# Refining an antibody against a bacterial NIPSNAP protein

The target is a bacterial NIPSNAP domain-containing protein.

Target sequence: MITVVRTFDVQHGKLQEAIAWATKMAAYQKETGSPSQPSVVRNINGAIDQLYYVVNWESLAIWEEWIKKGRQDPQLQQLLAERDTVFVAETVNLYETVG

Starting heavy (HC) and light (LC) chains, each numbered sequentially: VH: EVQLVESGGVLVKPGGSLKLSCAASGFKFDKFNMSWVRQTPEKRLEWVATIGSDGGKTYYTDDVKGRFTVSRDNARNNLFLQMSHLRSEDTGIYYCSRFSFTLGFEFWGRGTTLTVSS VL: DIQMTQSPTSLSVSVGETVTITCRISENIDDYLAWYQQKEGKSPQLLVYAADFLGDGVPSRFSGSGSGTQYSLKINSLQSEDFGNYYCQHYVSKPWTFGGGTKVEIK

Folding the sequences together gives this model.
């Protein structure tokens, strides 16, 4: 199992908009047949301007295929373009389940 | 038509200071993250700094932390790079660029040349 | 830092030939990979984003491919205006890093 964690640095004063965006992204992912439900969480005890989008995938290959298919969907491309107005930076980390 | 015009690059002695400017037009400047990217004499490209659309967040490559400050004036559509404690390794062409999570460094200015030499 | 290794460092080719440039990356970059073209004396220009999408106005003879840790830029039927330097670059996580470049020059 591969856990993909996207960590977003939110623009100053944009936390509500960031949460709204991530909620729309999670709904899109669920509605388009993603095998995993995203978790959207915020940091409350450290970097309070960070938002986390967390998805578990059965394998790296399944995640890569889903990403490639999404690039062909104009609805997803419009939603992804909105990131530039809400976030300053992103970090993507891939984790393998070992226990 | 997006235009980015850098200025302020000159010859500076090591240890010196300099401020670069970038005039932006053809887009809503205050809606976009902006970056500085430099090209060394060996033609290598290096990301230098990024600033959020409202100017509230800044990020730097490790080599320039504590020496360089990126800033912006959204009322005048200008991006700046204040540089201090310049080293010969800072020599290069400095490009202003609009950064996008979708497109990477989508638009590049014409560049301004900084030479750090004694 | 994510290391990016471009190969070859240079190519000597004729107009009409097909060129392939590769970029090997030290980590999986989630296809957040761009290709840039820089002609002599000019600024870099975006060719490809997200591994395989063409930038606006880029001719269809350019194509990107790859996944994971290895990506390629292909130029089919190279034209005289295609000579110059080509760079790969990831934008998945800070710091964003570039490949060392590939010079494509006339044979």
């Amino acid at each position: 199992m591969i856990t993909v964690v996207r960590t977003f640095d939110v623009q100053h004063g944009k936390l509500q908009e960031a949460i709204a965006w991530a909620t729309k992204m999670a709904a899109y992912q669920k509605e388009t047949g993603s095998p995993s439900q995203p978790s959207v969480v915020r940091n409350i005890n450290g970097a309070i301007d960070q938002l986390y989008y967390v998805v578990n995938w059965e394998s790296l290959a399944i995640w890569e295929e889903w990403i490639k298919k999404g690039r062909q969907d104009p609805q997803l491309q419009q939603l992804l373009a909105e990131r530039d107005t809400v976030f300053v930076a992103e970090t993507v980390n891939l984790y393998e389940t070992v226990g | 038509e997006v235009q980015l015009v850098e200025s302020g690059g000159v010859l500076v002695k090591p240890g010196g200071s300099l401020k670069l400017s970038c005039a932006a037009s053809g887009f809503k400047f205050d809606k976009f993250n902006m970056s500085w990217v430099r090209q060394t004499p060996e033609k290598r490209l290096e990301w230098v700094a990024t600033i959020g659309s409202d100017g509230g967040k800044t990020y730097y490559t490790d080599d320039v932390k504590g020496r360089f400050t990126v800033s912006r004036d959204n009322a005048r559509n200008n991006l700046f790079l204040q540089m201090s404690h310049l080293r010969s390794e800072d020599t290069g062409i400095y490009y202003c660029s609009r950064f996008s999570f979708t497109l990477g460094f989508e638009f590049w200015g014409r560049g301004t040349t900084l030479t750090v030499s004694s | 830092d994510i290391q990016m290794t471009q190969s070859p460092t240079s190519l000597s080719v004729s107009v009409g030939e097909t060129v392939t440039i590769t970029c090997r990356i030290s980590e999986n970059i989630d296809d957040y990979l761009a290709w840039y073209q820089q002609k002599e004396g000019k600024s870099p220009q975006l060719l490809v984003y997200a591994a395989d999408f063409l930038g606006d106005g880029v001719p269809s003879r350019f194509s990107g491919s790859g996944s994971g840790t290895q990506y390629s830029l292909k130029i089919n039927s190279l034209q005289s205006e295609d000579f110059g330097n080509y760079y790969c670059q990831h934008y998945v996580s800070k710091p964003w890093t570039f490949g060392g470049g590939t010079k494509v020059e006339i044979k």

All structures and outcomes here are a model's predictions, and none has been tested experimentally.

## 1. HC K57Y and HC Y59N

In CDR-H2, HC K57 formed a salt bridge with target D49, while HC Y59 hydrogen-bonded to target D9. Both lay against target V88. Replacing them was predicted to diminish binding sharply, so the starting design remained the reference. The variant had no reliable pose. Losing the charge pair, the aromatic packing or both may explain this.

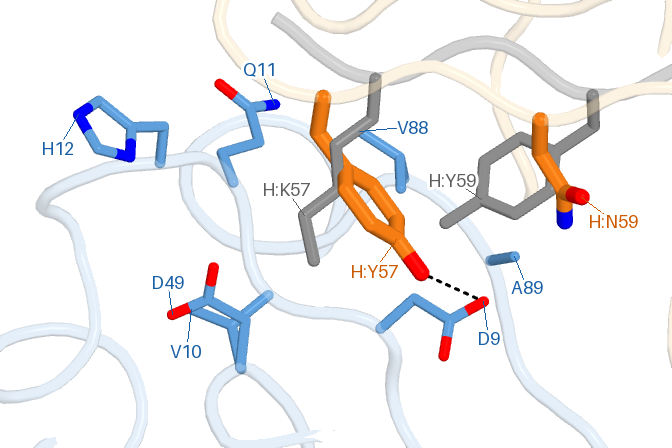
HC K57Y and HC Y59N near target D9, D49 and V88, with old side chains gray, new ones orange and target residues blue. Dashes in these pictures mark polar contacts in a single prediction; the text goes by what most predictions agree on, which may be fewer bonds.

## 2. HC S100G and HC F101Y

In CDR-H3, HC S100 and the backbone of HC F101 hydrogen-bonded to target D84, and the ring rested against target R83, D84 and F87 through A89. Predicted affinity decreased steeply, and the pair was dropped. The model could not place this variant confidently. Glycine may have loosened the loop, or tyrosine's hydroxyl may have fitted poorly.

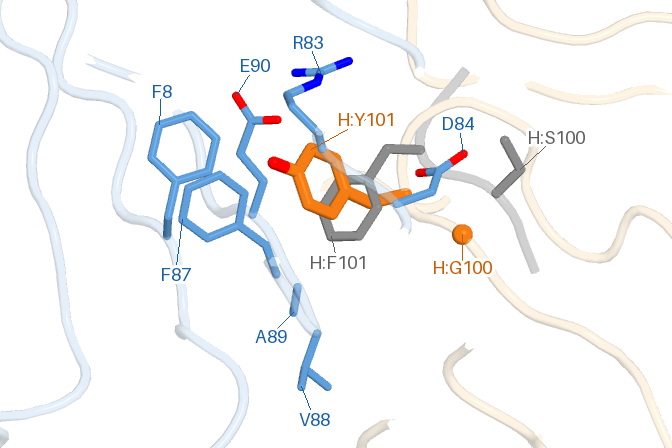
HC S100G and HC F101Y beside target R83, D84 and F87.

## 3. HC D54R and HC K57R

HC D54 only grazed the target's Q11–H12 loop, while HC K57 paired with target D49. Computed binding held steady, and the reference stayed. HC R57 kept the salt bridge and hydrogen-bonded to the backbone of target V10. HC R54 landed against target K14, where repulsion between like charges may have offset any gain.

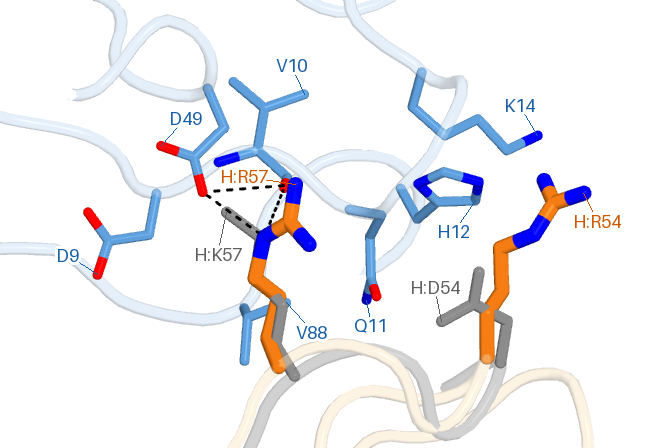
HC D54R and HC K57R with target V10, K14 and D49.

## 4. HC K57R and LC F53I

Arginine again replaced the partner of target D49, this time alongside a replacement of LC F53, which lay against target R71 from CDR-L2. The pair was predicted to be harmless but was not adopted. HC R57 made the same polar contacts as before, while LC I53 merely brushed target Q77. The ring's contact with R71 seemed dispensable.

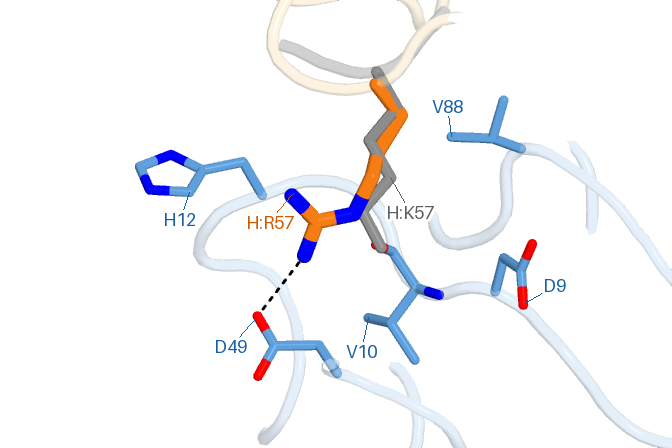
HC K57R near target V10, D49 and V88.

## 5. HC F101W and LC F53R

These phenylalanines touched target R83 through A89 and target R71, respectively. Computed binding went far down, leaving the reference in place. No trustworthy pose emerged. Tryptophan may have been too bulky, or the new arginine may have repelled R71.

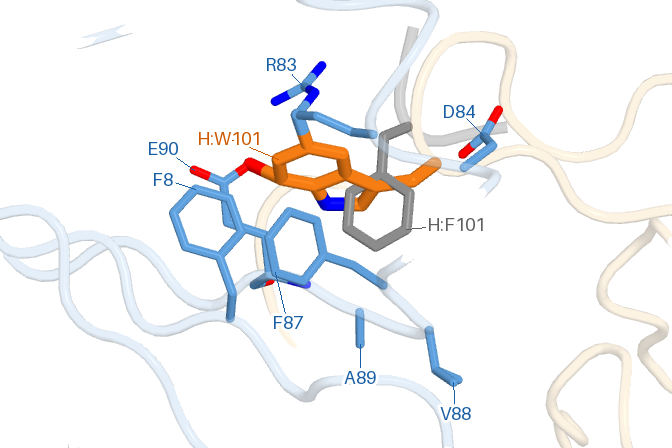
HC F101W with target R83, F87 and A89.

## 6. LC N28L

In CDR-L1, LC N28 touched target W63 and hydrogen-bonded to target E64. Leucine was predicted to boost binding greatly, and this variant became the reference. The new side chain settled against target L60 and L94, where a helix meets a strand. Covering those hydrophobic residues was probably worth more than a hydrogen bond that water could also supply. Farther away, HC N33 gained packing on target V88, and HC D54 hydrogen-bonded to target H12.

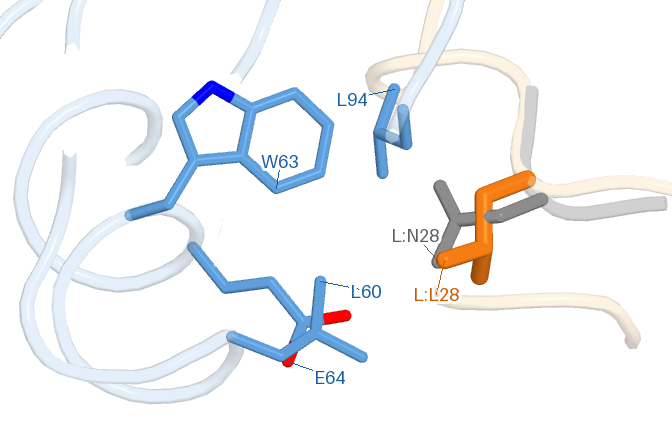
LC N28L among target L60, W63, E64 and L94.

## 7. HC S53L and HC G56S

HC S53 hydrogen-bonded to target Q11 through its backbone, and HC G56 had no consistent contact. Predicted affinity increased, and both replacements joined the reference. HC L53 kept the backbone bond and also leaned on Q11, while HC S56 touched target H12. A snugger fit around this loop is the likely reason, though neither replacement was tested alone.

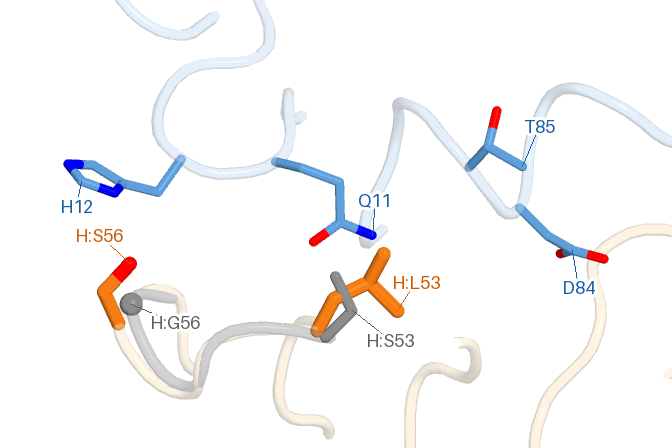
HC S53L and HC G56S beside target Q11 and H12.

## 8. HC F101L

HC F101 still spanned target R83, D84 and F87 through A89. Leucine left predicted affinity about the same, so the reference kept phenylalanine. HC L101 touched target R83, F87 and A89, and its backbone hydrogen-bonded to R83 and D84. Neighboring HC T102 gained hydrogen bonding to the target, while LC K94 lost some. An aromatic ring was apparently unnecessary here.

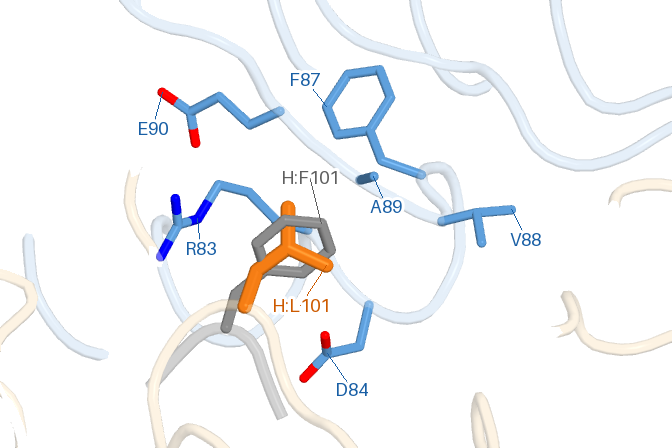
HC F101L against target R83, D84, F87 and A89.

## 9. HC G52V and HC K57Y

HC G52 lightly touched target Q11 and V88, while HC K57 contacted target H12, D49 and V88. The pair was predicted to be very harmful and was discarded. Its pose was uncertain. As in variant 1, tyrosine removed the charge facing D49, but valine may also have crowded the space glycine left open.

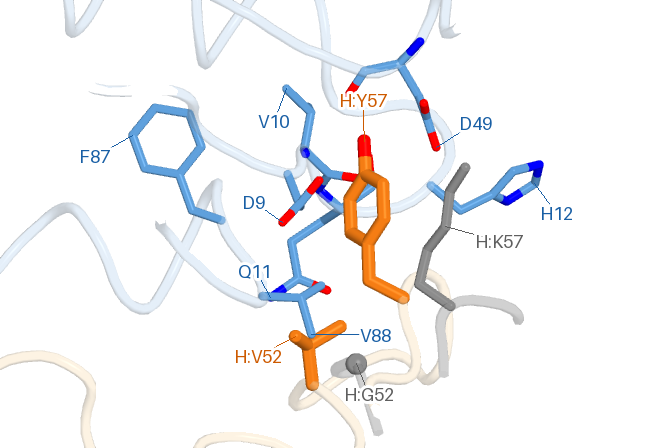
HC G52V and HC K57Y overlaid on the reference pose, near target Q11, D49 and V88.

## 10. HC F101L and LC D31Y

Leucine again replaced the ring beside target R83 and F87, now together with a replacement of LC D31, which formed a salt bridge with target R71. Computed binding went up, and both were carried into the new reference. HC L101 behaved as before, while LC Y31 lay against target I67 and R71. Since HC F101L alone was neutral, the tyrosine probably supplied the gain, with its broad ring covering the helix better than aspartate could.

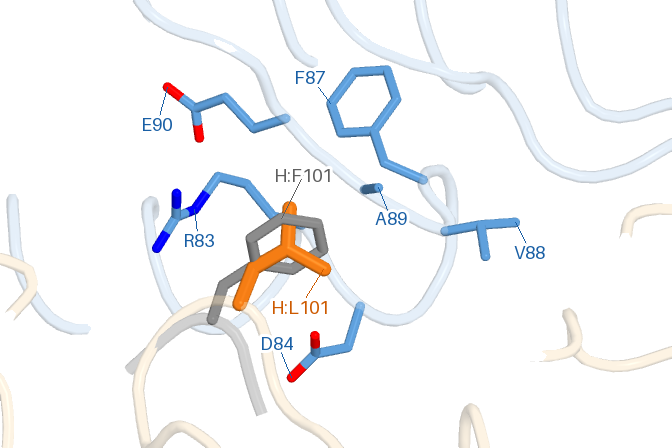
HC F101L near target R83, F87 and A89.

## 11. HC G52Y and LC K94V

HC G52 sat just within reach of target Q11 and V88. In CDR-L3, LC K94 formed a salt bridge with target D9 and touched target A89. A large decrease in predicted affinity ruled this pair out. HC Y52 contacted target Q11 and T85 through V88, but HC N33 and HC L53 lost their hydrogen bonds to Q11. LC V94 could not pair with D9. Crowding, the lost charge or both could be responsible.

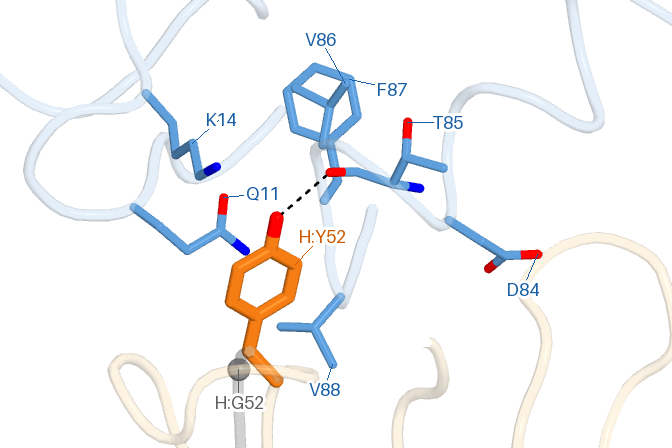
HC G52Y with target Q11, T85, F87 and V88.

## 12. LC D30T and LC K94R

LC D30 paired with target R6 and touched target W63, while LC K94 paired with target D9. Computed binding scarcely moved, and the reference stood. LC R94 preserved its salt bridge. LC T30 rested on target W63 and V92, and LC Y32 picked up hydrogen bonds to target R6 and E90, perhaps compensating for the missing aspartate.

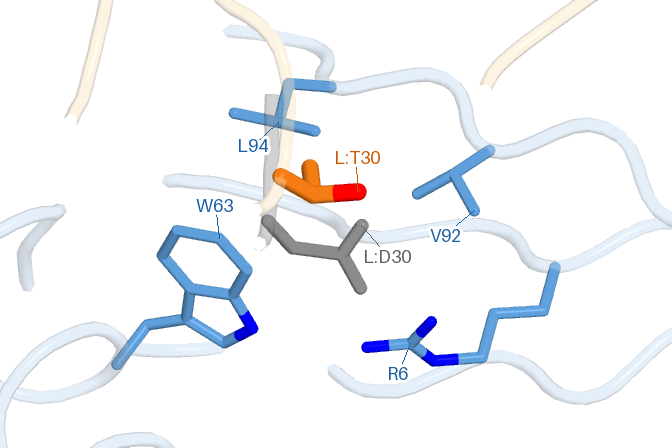
LC D30T near target R6, W63 and V92.

## 13. HC T50F and HC L53D

HC T50 skimmed target V88, and HC L53 held target Q11. These replacements were predicted to diminish binding and were not kept. HC F50 pressed against V88, and HC D53 added a salt bridge to target K14 while retaining Q11. However, HC N33 and HC K57 lost packing contacts. The ring may have displaced its neighbors, or aspartate may have been costly to strip of water.

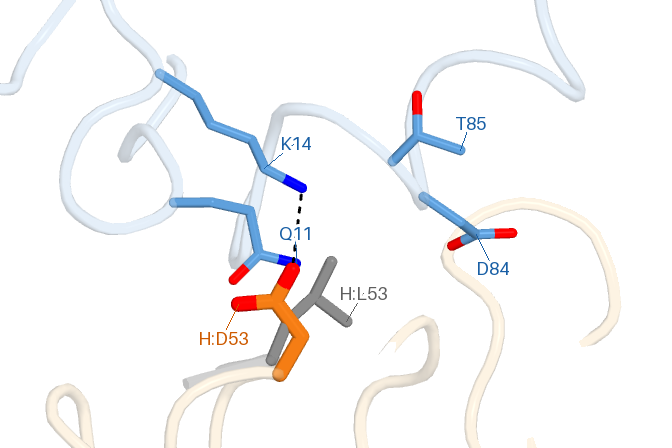
HC L53D beside target Q11 and K14.

## 14. HC D54S

HC D54 touched target H12 and hydrogen-bonded to it. Serine was predicted to be harmless, with no gain to change the reference. It kept the contact but lost the hydrogen bond, suggesting that this bond contributed little.

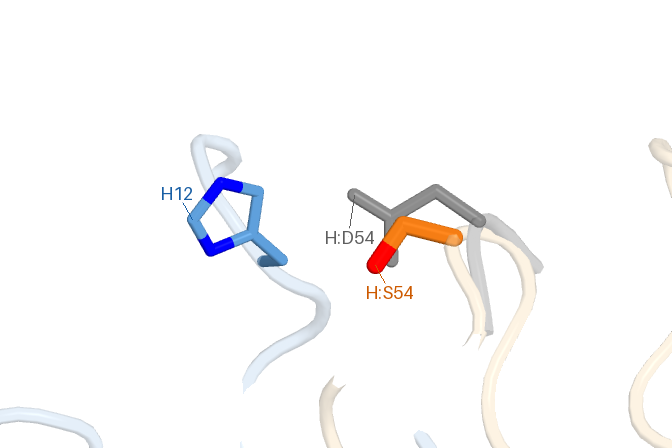
HC D54S next to target H12.

## 15. LC Y31F and LC W96D

LC Y31 covered target I67 and R71, while LC W96 touched target A89. Predicted affinity was essentially unchanged, and the reference was retained. LC F31 kept those contacts and also reached target W63 and E64, whereas LC D96 had no lasting contact. The tyrosine hydroxyl and the tryptophan both seemed expendable, although opposing effects could have canceled.

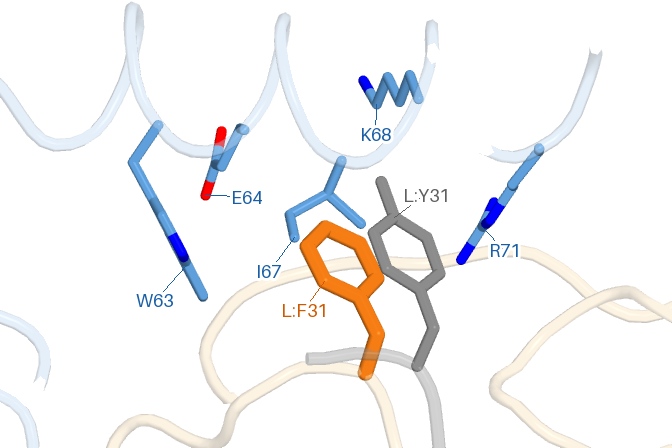
LC Y31F along target W63, E64, I67 and R71.

## The resulting design

Variant 10 was the best overall, combining HC S53L, HC G56S, HC F101L, LC N28L and LC D31Y. It had a confidently modeled interface and much higher predicted affinity than the starting design.

Final sequences: VH: EVQLVESGGVLVKPGGSLKLSCAASGFKFDKFNMSWVRQTPEKRLEWVATIGLDGSKTYYTDDVKGRFTVSRDNARNNLFLQMSHLRSEDTGIYYCSRFSLTLGFEFWGRGTTLTVSS VL: DIQMTQSPTSLSVSVGETVTITCRISELIDYYLAWYQQKEGKSPQLLVYAADFLGDGVPSRFSGSGSGTQYSLKINSLQSEDFGNYYCQHYVSKPWTFGGGTKVEIK

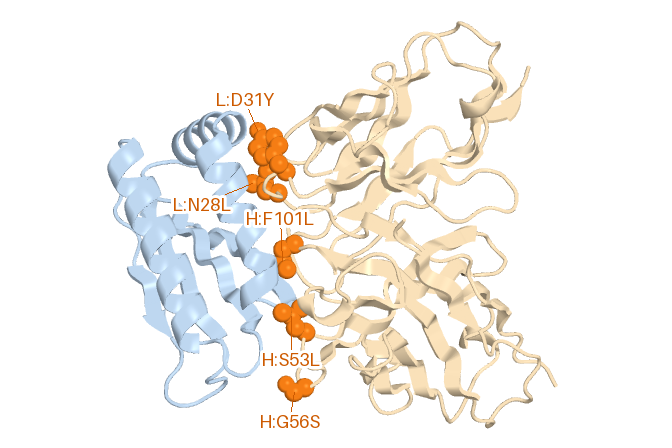
The final complex, with the target pale blue, the binder pale orange and side chains that differ from the start as orange spheres.

## What this target wants

The predictions most clearly favor hydrophobic coverage from CDR-L1: leucine at LC 28 against target L60 and L94, and an aromatic ring at LC 31 against target I67 and R71.

They also favor lysine or arginine at HC 57 and LC 94, facing target D49 and D9. Around target Q11 and H12, the preferred arrangement keeps HC N33's hydrogen bonding and pairs HC L53 with HC S56. Phenylalanine or leucine suits HC 101, beside target R83 and F87, with HC S100 bonding to target D84. HC 54 and LC 30 appear more forgiving.

The predictions argue against adding bulk at HC 50 or HC 52, placing tyrosine or tryptophan at HC 101, or removing the positive charge at HC 57 or LC 94. Each of these warnings comes from paired replacements, so the individual blame remains uncertain.